# Tuning a minibinder against AriR

The target is the biofilm development protein AriR from Erwiniaceae, or possibly one domain of it: MQDVAASARQITDYFNNAGDLLKTEGEVIKQIVADLRRRKSAFSNKDIIICLLEKLETESDVVQLDIYRHALEMVVQQTPDDLSA

The starting design is an 89-residue minibinder: SLEELVEFAKNLLKLLAAHKPTIVSYFIKRGEYSYADEFISLIEELKRVYKKLANSGSLSSDELARNLRKARKIMRRLFRIAEIVVDNN

Co-folded model of the target and the binder:
């Protein structure tokens, strides 16, 4: 009988090879925030929205577009007014 | 890409089929029947979504988006369940 830990590790190891396919909307937002911090002394959720709109304009992959759309929805829902990161 | 996601799901389903009896048995022996039921149900749901995505030419833009979101949600939950098993052993 196969060891349950070995079975589960084969599954988790496979997922760890997913790359960007399973990247969450939160992870996309975190990367955008990290990039903004390197380029600007201060920024707001408006800057994050602009970055997402730029990604939506340039991306051709339907999986990535879907992730960017949902990330945009999340940021907009959190931004009735300006927020800083 | 869509093609990469479909291929990933296909191979994941093969891997899940190979390990399903071991993981389901583990949960049943522990009296964790909700996890066993969820794991089984998620695998079956992933099969259905995979078939739709593999034949994506028949899907509207809205249907494609819904199925992409569903596939990712299912796979993230399956990953989390596998992590729970690893963490406990």
């Amino acid at each position: 009988m196969q060891d349950v830990a070995a079975s589960a590790r084969q599954i988790t190891d496979y997922f760890n090879n997913a790359g960007d396919l399973l990247k969450t909307e939160g992870e996309v937002i975190k990367q955008i925030v990290a990039d903004l911090r390197r380029r600007k002394s201060a920024f707001s959720n408006k800057d994050i929205i602009i970055c997402l709109l730029e990604k939506l304009e340039t991306e051709s992959d339907v999986v990535q577009l879907d992730i960017y759309r949902h990330a945009l929805e999340m940021v907009v829902q959190q931004t009735p007014d300006d927020l800083s990161a | 890409s869509l093609e990469e996601l479909v291929e990933f799901a296909k191979n994941l389903l093969k891997l899940l089929a190979a390990h399903k009896p071991t993981i389901v048995s583990y949960f049943i022996k522990r009296g964790e029947y909700s996890y066993a039921d969820e794991f089984i149900s998620l695998i079956e749901e992933l099969k259905r979504v995979y078939k739709k995505l593999a034949n994506s030419g028949s899907l509207s833009s809205d249907e494609l988006a819904r199925n992409l979101r569903k596939a990712r949600k299912i796979m993230r939950r399956l990953f989390r369940i596998a992590e729970i098993v690893v963490d406990n052993n």

The site is largely helical. Target I11, Y14, F15, L21 and L22 form a hydrophobic strip, with small residues such as V4, S7 and A8 at one end. At the other end, the target's acidic E25 and D66 lie near its V62, V63 and I67. The binder covers this surface with its first and third helices.

All structures and binding effects here are computed predictions, not experimental findings. Each step mutates the reference, meaning the best design so far, and is compared with it. Residues belong to the binder unless identified as the target's.

## 1. Positions 15 and 23

L15->F + I23->Y ranks about level with the starting design, which remains the reference. Where I23 only grazes the target, tyrosine lies against target V4, S7, A8 and I11 and adds hydrogen bonds. However, F15 leaves target Y14 for S7, and H19 loses target Q10. The gains and losses may cancel.

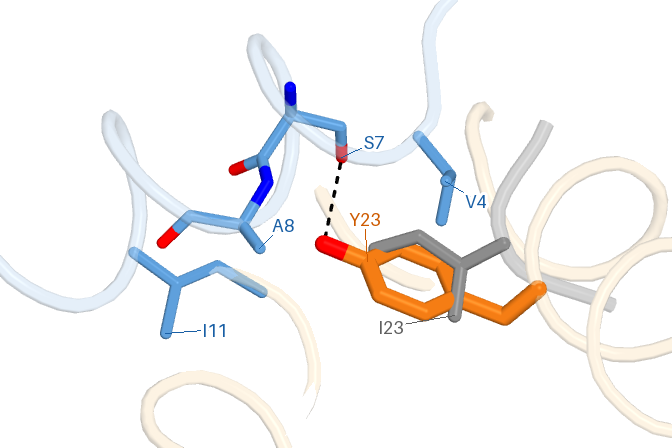
I23->Y beside target V4, S7, A8 and I11, with the old side chain gray, the new one orange and target residues blue. Here and below, any dashes link polar atoms that lie close in one sampled model; the text goes by what most predictions agree on, which may be fewer bonds.

## 2. Positions 5, 26, 72 and 76

L5->Y + Y26->L + R72->S + R76->L is predicted to weaken binding and is dropped. Y5 adds contact with target L22, and L26 still meets target V4. Serine is short and uncharged, so R72's salt bridges to target E25 and D66 vanish, while L76 cannot make R76's hydrogen bond to the target K23 backbone. The lost polar contacts are a plausible cause.

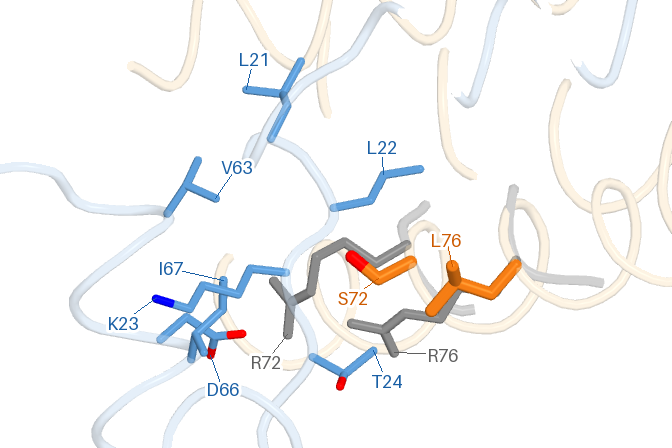
R72->S + R76->L among target L22, K23, T24, D66 and I67.

## 3. Positions 8, 85 and 89

With F8->L + V85->K + N89->S, the design scores below the reference. F8 spans target Y14, F15, A18, L21 and L22, but the smaller leucine misses target F15. K85 gives up valine's contacts with target V4 and A8, and S89 leaves target A5. Thinner packing in either region could be responsible.

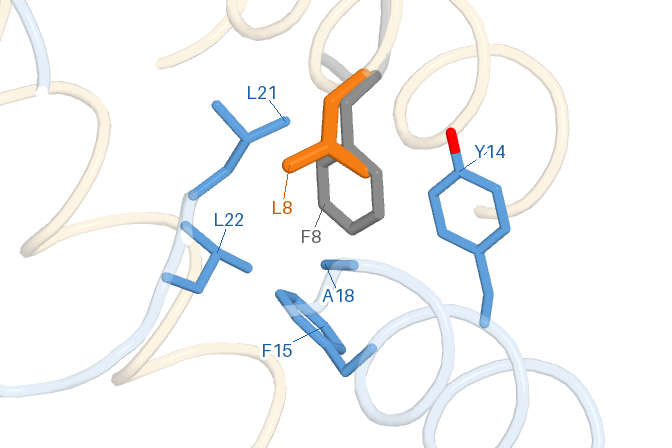
F8->L against target Y14, F15, A18, L21 and L22.

## 4. Positions 68 and 72

L68->I + R72->H is predicted to bind more tightly and becomes the reference. I68 keeps target V62 and adds D66. H72 still rests against target L22 and I67, trading arginine's salt bridges for a hydrogen bond to the target L21 backbone. R69 picks up target E25, perhaps compensating. Neither mutation can be credited alone.

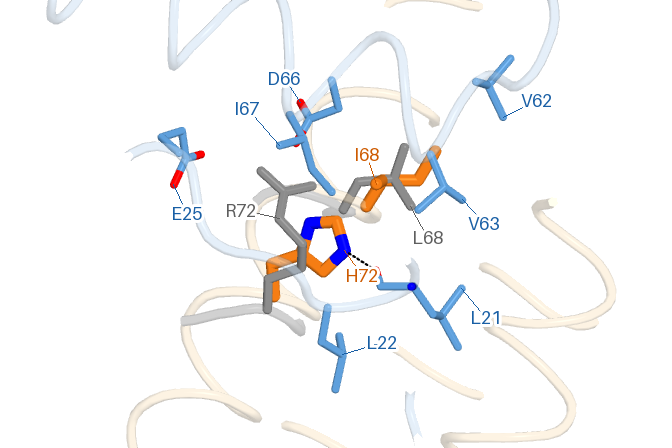
R72->H + L68->I near target L21, L22, E25, V62, D66 and I67.

## 5. Positions 11, 19, 69 and 79

N11->Y + H19->Q + R69->H + F79->N ranks better, and all four carry forward. Y11 offers target Y14 an aromatic neighbor, and Q19 preserves the hydrogen bonds to target S7 and Q10. H69 replaces salt bridges with hydrogen bonds to target D66 and H70. N79 keeps target F15 but releases T12, which E83 now touches, while I23 settles against target S7 and A8. These exchanges do not single out a cause.

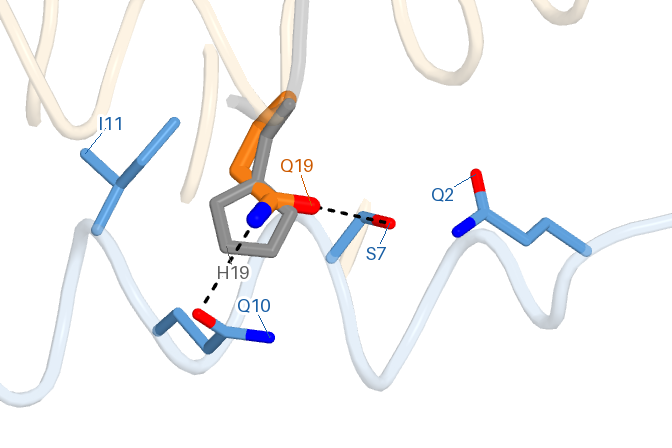
H19->Q beside target Q2, S7, Q10 and I11.

## 6. Positions 65 and 83

A65->S + E83->Q leaves predicted binding essentially unchanged, so the reference stays. Serine, like alanine, only brushes target D66 and R69. Q83 meets target T12 as glutamate does, suggesting that this contact needs no charge.

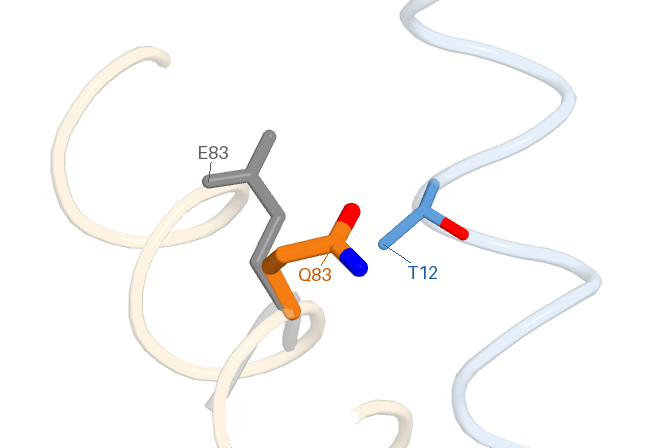
E83->Q next to target T12.

## 7. Positions 15, 68, 76 and 85

L15->R + I68->M + R76->L + V85->A scores far below the reference and yields no reliable bound structure, so explanations are tentative. Arginine puts a charge where L15 meets target I11 and Y14, and methionine reshapes the contact with target V62 and V63. L76 cannot keep arginine's salt bridge to target E25, and A85 offers target V4 and A8 less surface.

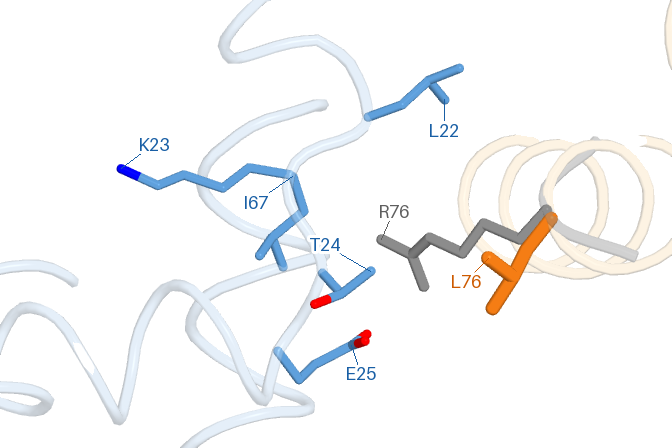
R76->L, laid onto the earlier design's pose, near target L22, K23, T24, E25 and I67.

## 8. Positions 1 and 4

S1->Y + E4->V is predicted to diminish binding sharply and is discarded, with its placement on the target uncertain. In the reference, S1 makes a backbone hydrogen bond to target D61, and E4 just skims target L21. Such light contacts do not explain so large a drop.

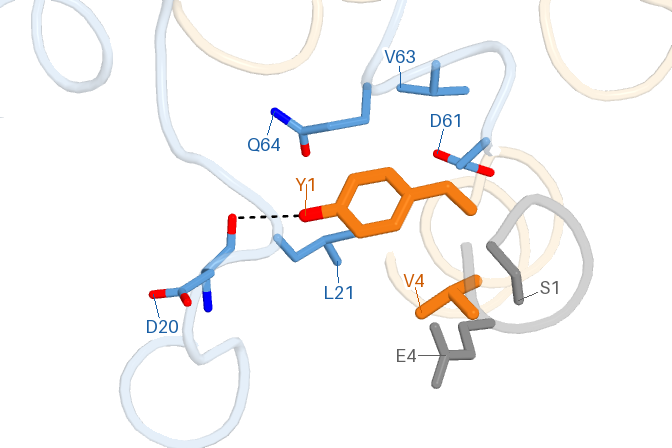
S1->Y + E4->V near target D20, L21, D61, V63 and Q64.

## 9. Positions 8 and 75

F8->W + M75->A ranks worse and is set aside. Tryptophan keeps all of phenylalanine's partners, but alanine hardly reaches target F15, which M75 covers. Hydrogen bonds from H69 to target H70 and from H72 to target D66 also disappear. The larger ring may shift the helices, or the missing methionine may leave a gap.

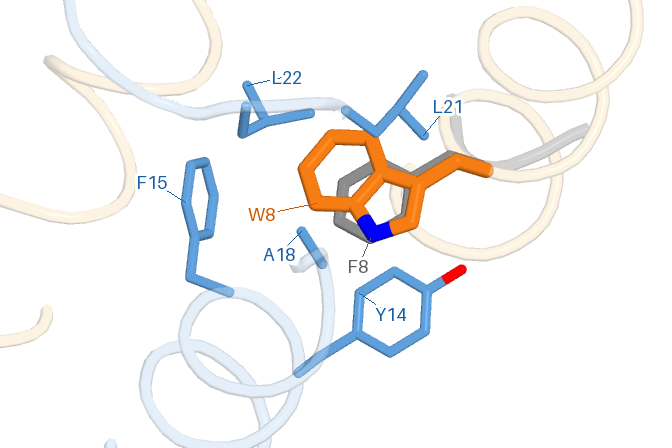
F8->W against target Y14, F15, A18, L21 and L22.

## 10. Positions 12, 76 and 83

L12->G + R76->I + E83->Q scores about the same, and the reference is retained. Glycine nearly abandons target Y14 and F15, I76 loses the polar links to target K23 and E25, and Q83 still meets target T12. Neighbors may make up the difference: L16 reaches target F15, M75 reaches target L22, and K73 forms a salt bridge with target E25.

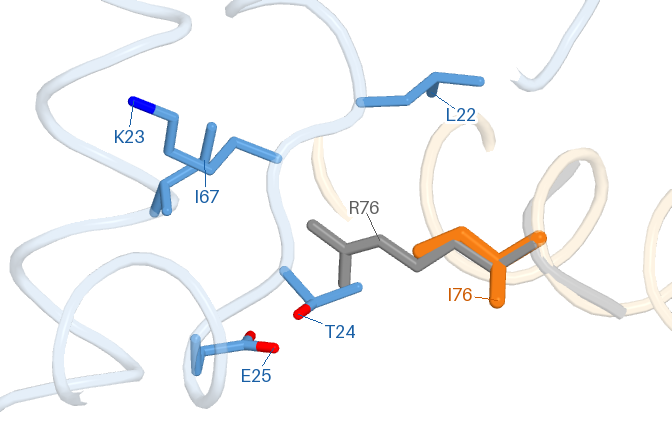
R76->I near target L22, K23, T24, E25 and I67.

## 11. Positions 2 and 89

The variant L2->N + N89->T is predicted to bind far more weakly and is dropped. Asparagine loses L2's faint contact with target D61, V62 and V63, while T89 keeps target A5 but not V4. Elsewhere, H72 loses its hydrogen bonds and I68 leaves target D66. The local changes seem too small for the result, so the binder may be seated differently.

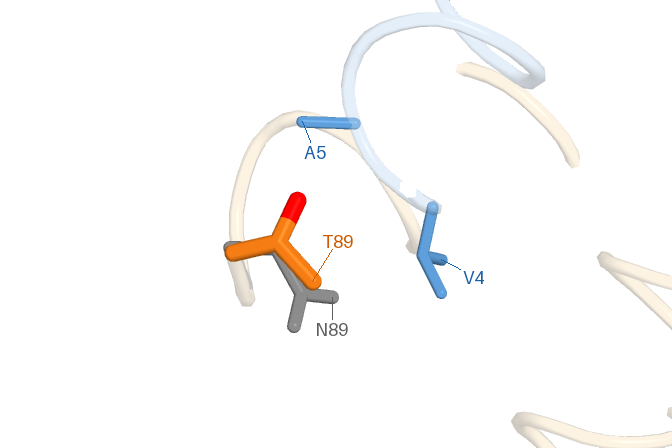
N89->T beside target V4 and A5.

## 12. Positions 29 and 72

K29->I + H72->D ranks far worse, with no dependable model of the complex. K29 scarcely meets target M1, whereas H72 lies against target L22 and I67 and hydrogen-bonds to target D66. Aspartate would bring negative charge near the target's D66 and E25, making repulsion a likely contributor.

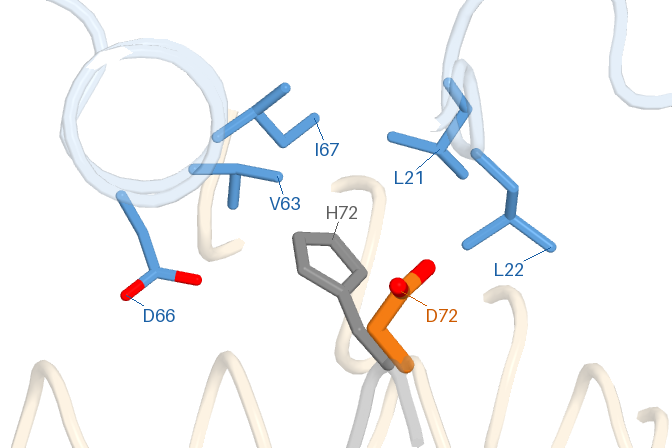
H72->D among target L21, L22, V63, D66 and I67.

## 13. Positions 12, 16, 68 and 76

L12->Y + L16->N + I68->R + R76->K is predicted to weaken binding greatly, and the binder cannot be placed with confidence. Tyrosine may crowd target Y14 and F15. N16 and R68 put polar groups where hydrocarbon meets target I11 and V62, respectively. K76 keeps the positive charge that suits target E25, though with a shorter reach.

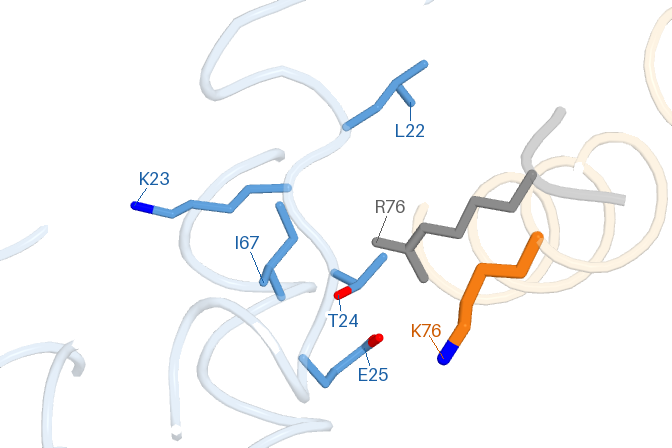
R76->K, laid onto the earlier design's pose, near target L22, K23, T24, E25 and I67.

## 14. Positions 1, 8, 76 and 79

S1->W + F8->I + R76->Y + N79->F falls far below the reference in score, leaving the binding geometry unresolved. Isoleucine removes the ring from the target's hydrophobic strip, while bulky rings arrive beside target D61, T24 and F15. The starting design accommodates F79, so the loss at position 8 is a more plausible suspect, though unproven.

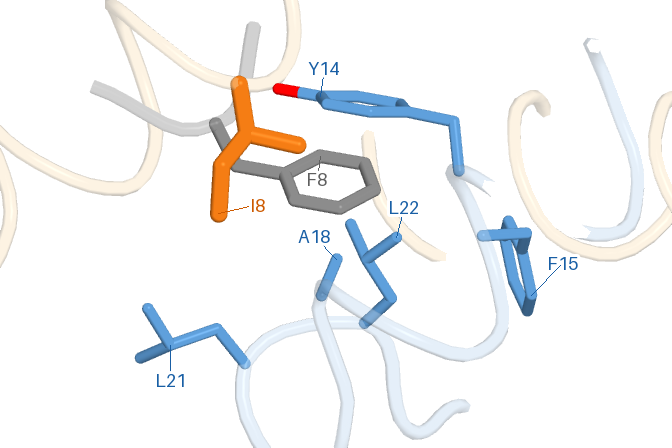
F8->I against target Y14, F15, A18, L21 and L22.

## 15. Positions 5 and 16

L5->I + L16->M is predicted to diminish binding severely and gives no trustworthy pose. In the reference, L5 touches target L21 and V63, and L16 touches target I11. Both replacements remain hydrophobic, so side-chain shape may matter, but the contacts do not account for the size of the loss.

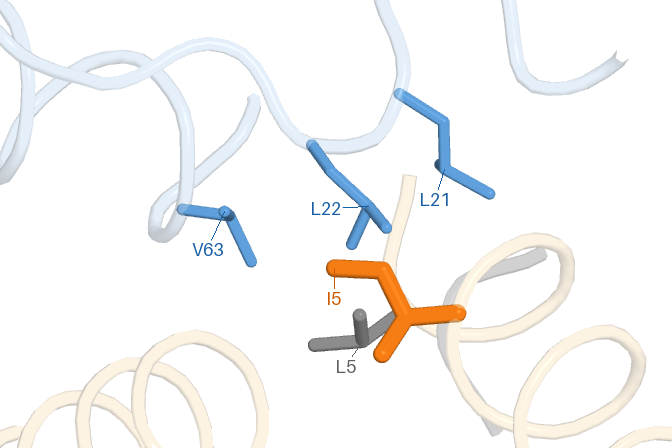
L5->I near target L21, L22 and V63.

## 16. Positions 22, 72 and 76

T22->E + H72->R + R76->I is predicted to boost binding and becomes the reference. E22 keeps threonine's contacts with target V4 and S7. R72 regains salt bridges to target E25 and D66 and takes over the hydrogen bond to the target K23 backbone. I76 rests against target L22 and T24.

Arginine at 72 can apparently do the polar work while position 76 supplies hydrophobic contact. Since step 4 improves the ranking while removing R72, its value may depend on its neighbors.

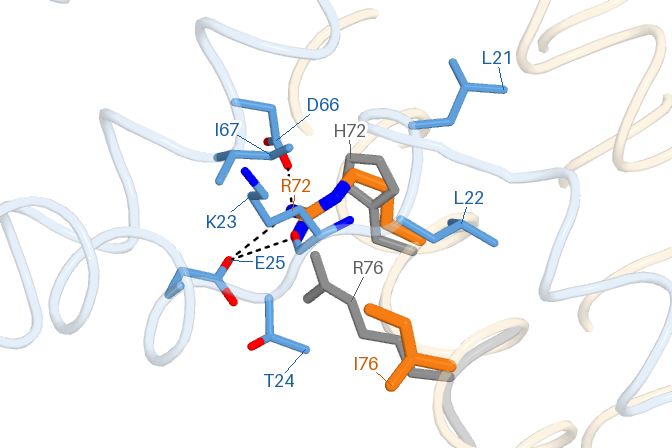
H72->R + R76->I among target L21, L22, K23, T24, E25, D66 and I67.

## 17. Positions 12, 65 and 75

With L12->E + A65->M + M75->V, the design ranks far worse and has no convincing bound arrangement. Glutamate would press a charge against target Y14 and F15, probably costlier than the space glycine leaves in step 10. Valine has less reach than M75 toward target F15 and L22, and M65 adds bulk near target D66 and R69.

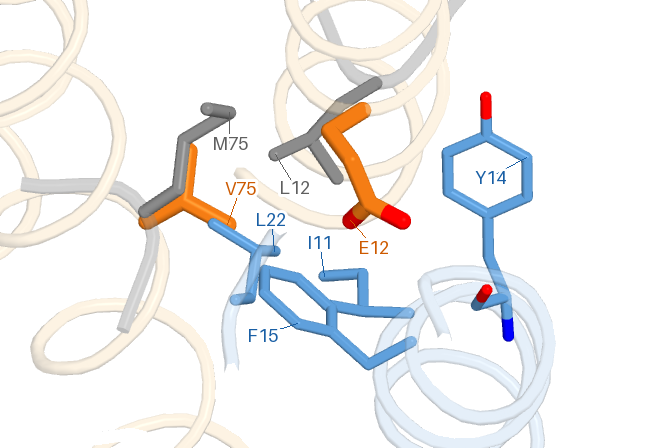
L12->E + M75->V, laid onto the earlier design's pose, near target I11, Y14, F15 and L22.

## 18. Positions 8, 19, 69 and 79

F8->I + Q19->T + H69->T + N79->M is predicted to bind much more weakly and is dropped. Like leucine in step 3, I8 misses target F15. The short T19 loses glutamine's hydrogen bonds to target Q2, S7 and Q10, and T69 loses the one to target H70. M79 adds contact with target T12, apparently too little to compensate.

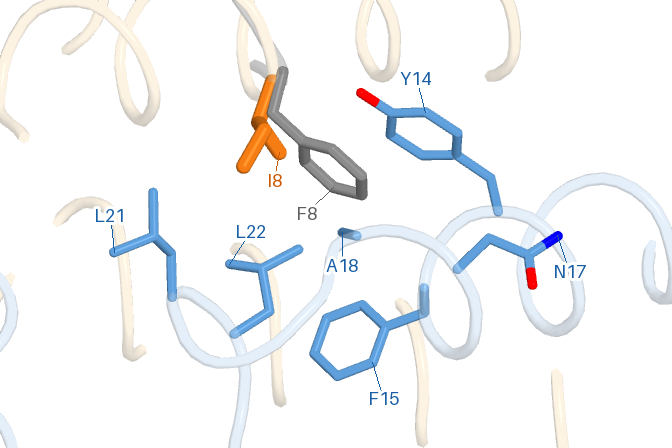
F8->I against target Y14, F15, N17, A18, L21 and L22.

## 19. Positions 1 and 68

S1->A + I68->V scores below the reference and is not kept. Alanine preserves the backbone hydrogen bond to target D61. Valine, one carbon smaller than isoleucine, keeps target V63 and D66 but loses V62, which may explain the decline. Q19 also loses its hydrogen bond to target Q2.

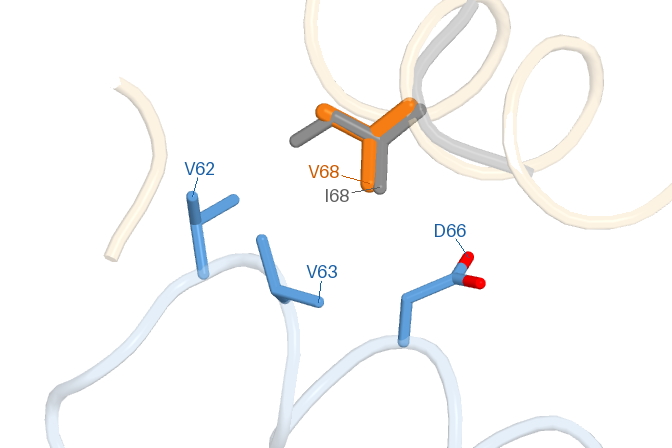
I68->V beside target V62, V63 and D66.

## The final design

The best design comes from step 16: SLEELVEFAKYLLKLLAAQKPEIVSYFIKRGEYSYADEFISLIEELKRVYKKLANSGSLSSDELARNIHKARKIMIRLNRIAEIVVDNN

It carries N11->Y + H19->Q + T22->E + L68->I + R69->H + R76->I + F79->N. It ranks far better than the starting design, and its interface is predicted with confidence.

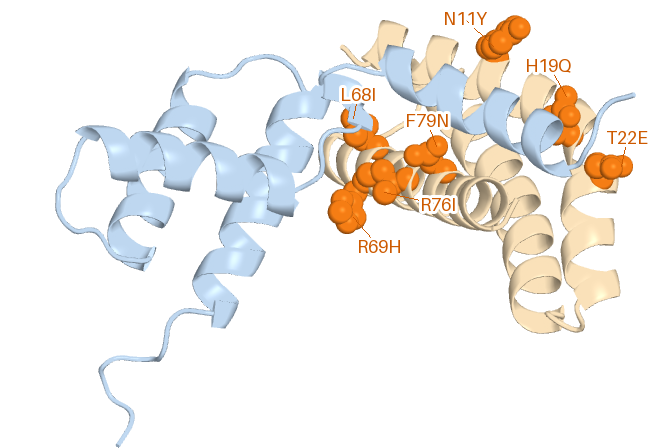
The whole final complex, with the target pale blue, the binder pale orange and side chains that differ from the start as orange spheres.

## What the target wants

Because every step combines mutations, preferences at single positions are inferences. The predictions favor a hydrophobic center, with F8 spanning the target's strip from Y14 to L22 and M75 covering target F15 and L22. Every variant replacing either ranks worse. L5, L15, L16 and V85 extend this nonpolar surface, and I68 has the length to reach target V62.

Around that center, the predictions favor hydrogen-bonding side chains: glutamine or histidine at 19 for target S7 and Q10, and histidine at 69 for target D66 and H70. Position 72 suits arginine or histidine, with R72 beside I76 in the top-ranked arrangement. Position 83 appears to tolerate losing its charge.

The changes to avoid, on these predictions, are acid at 72, charge at 12, 15, 68 or 85, and shorter side chains at 8, 19, 68 or 75. The binder's N-terminus also calls for caution, since every variant altering its first five residues ranks worse despite their modest contacts.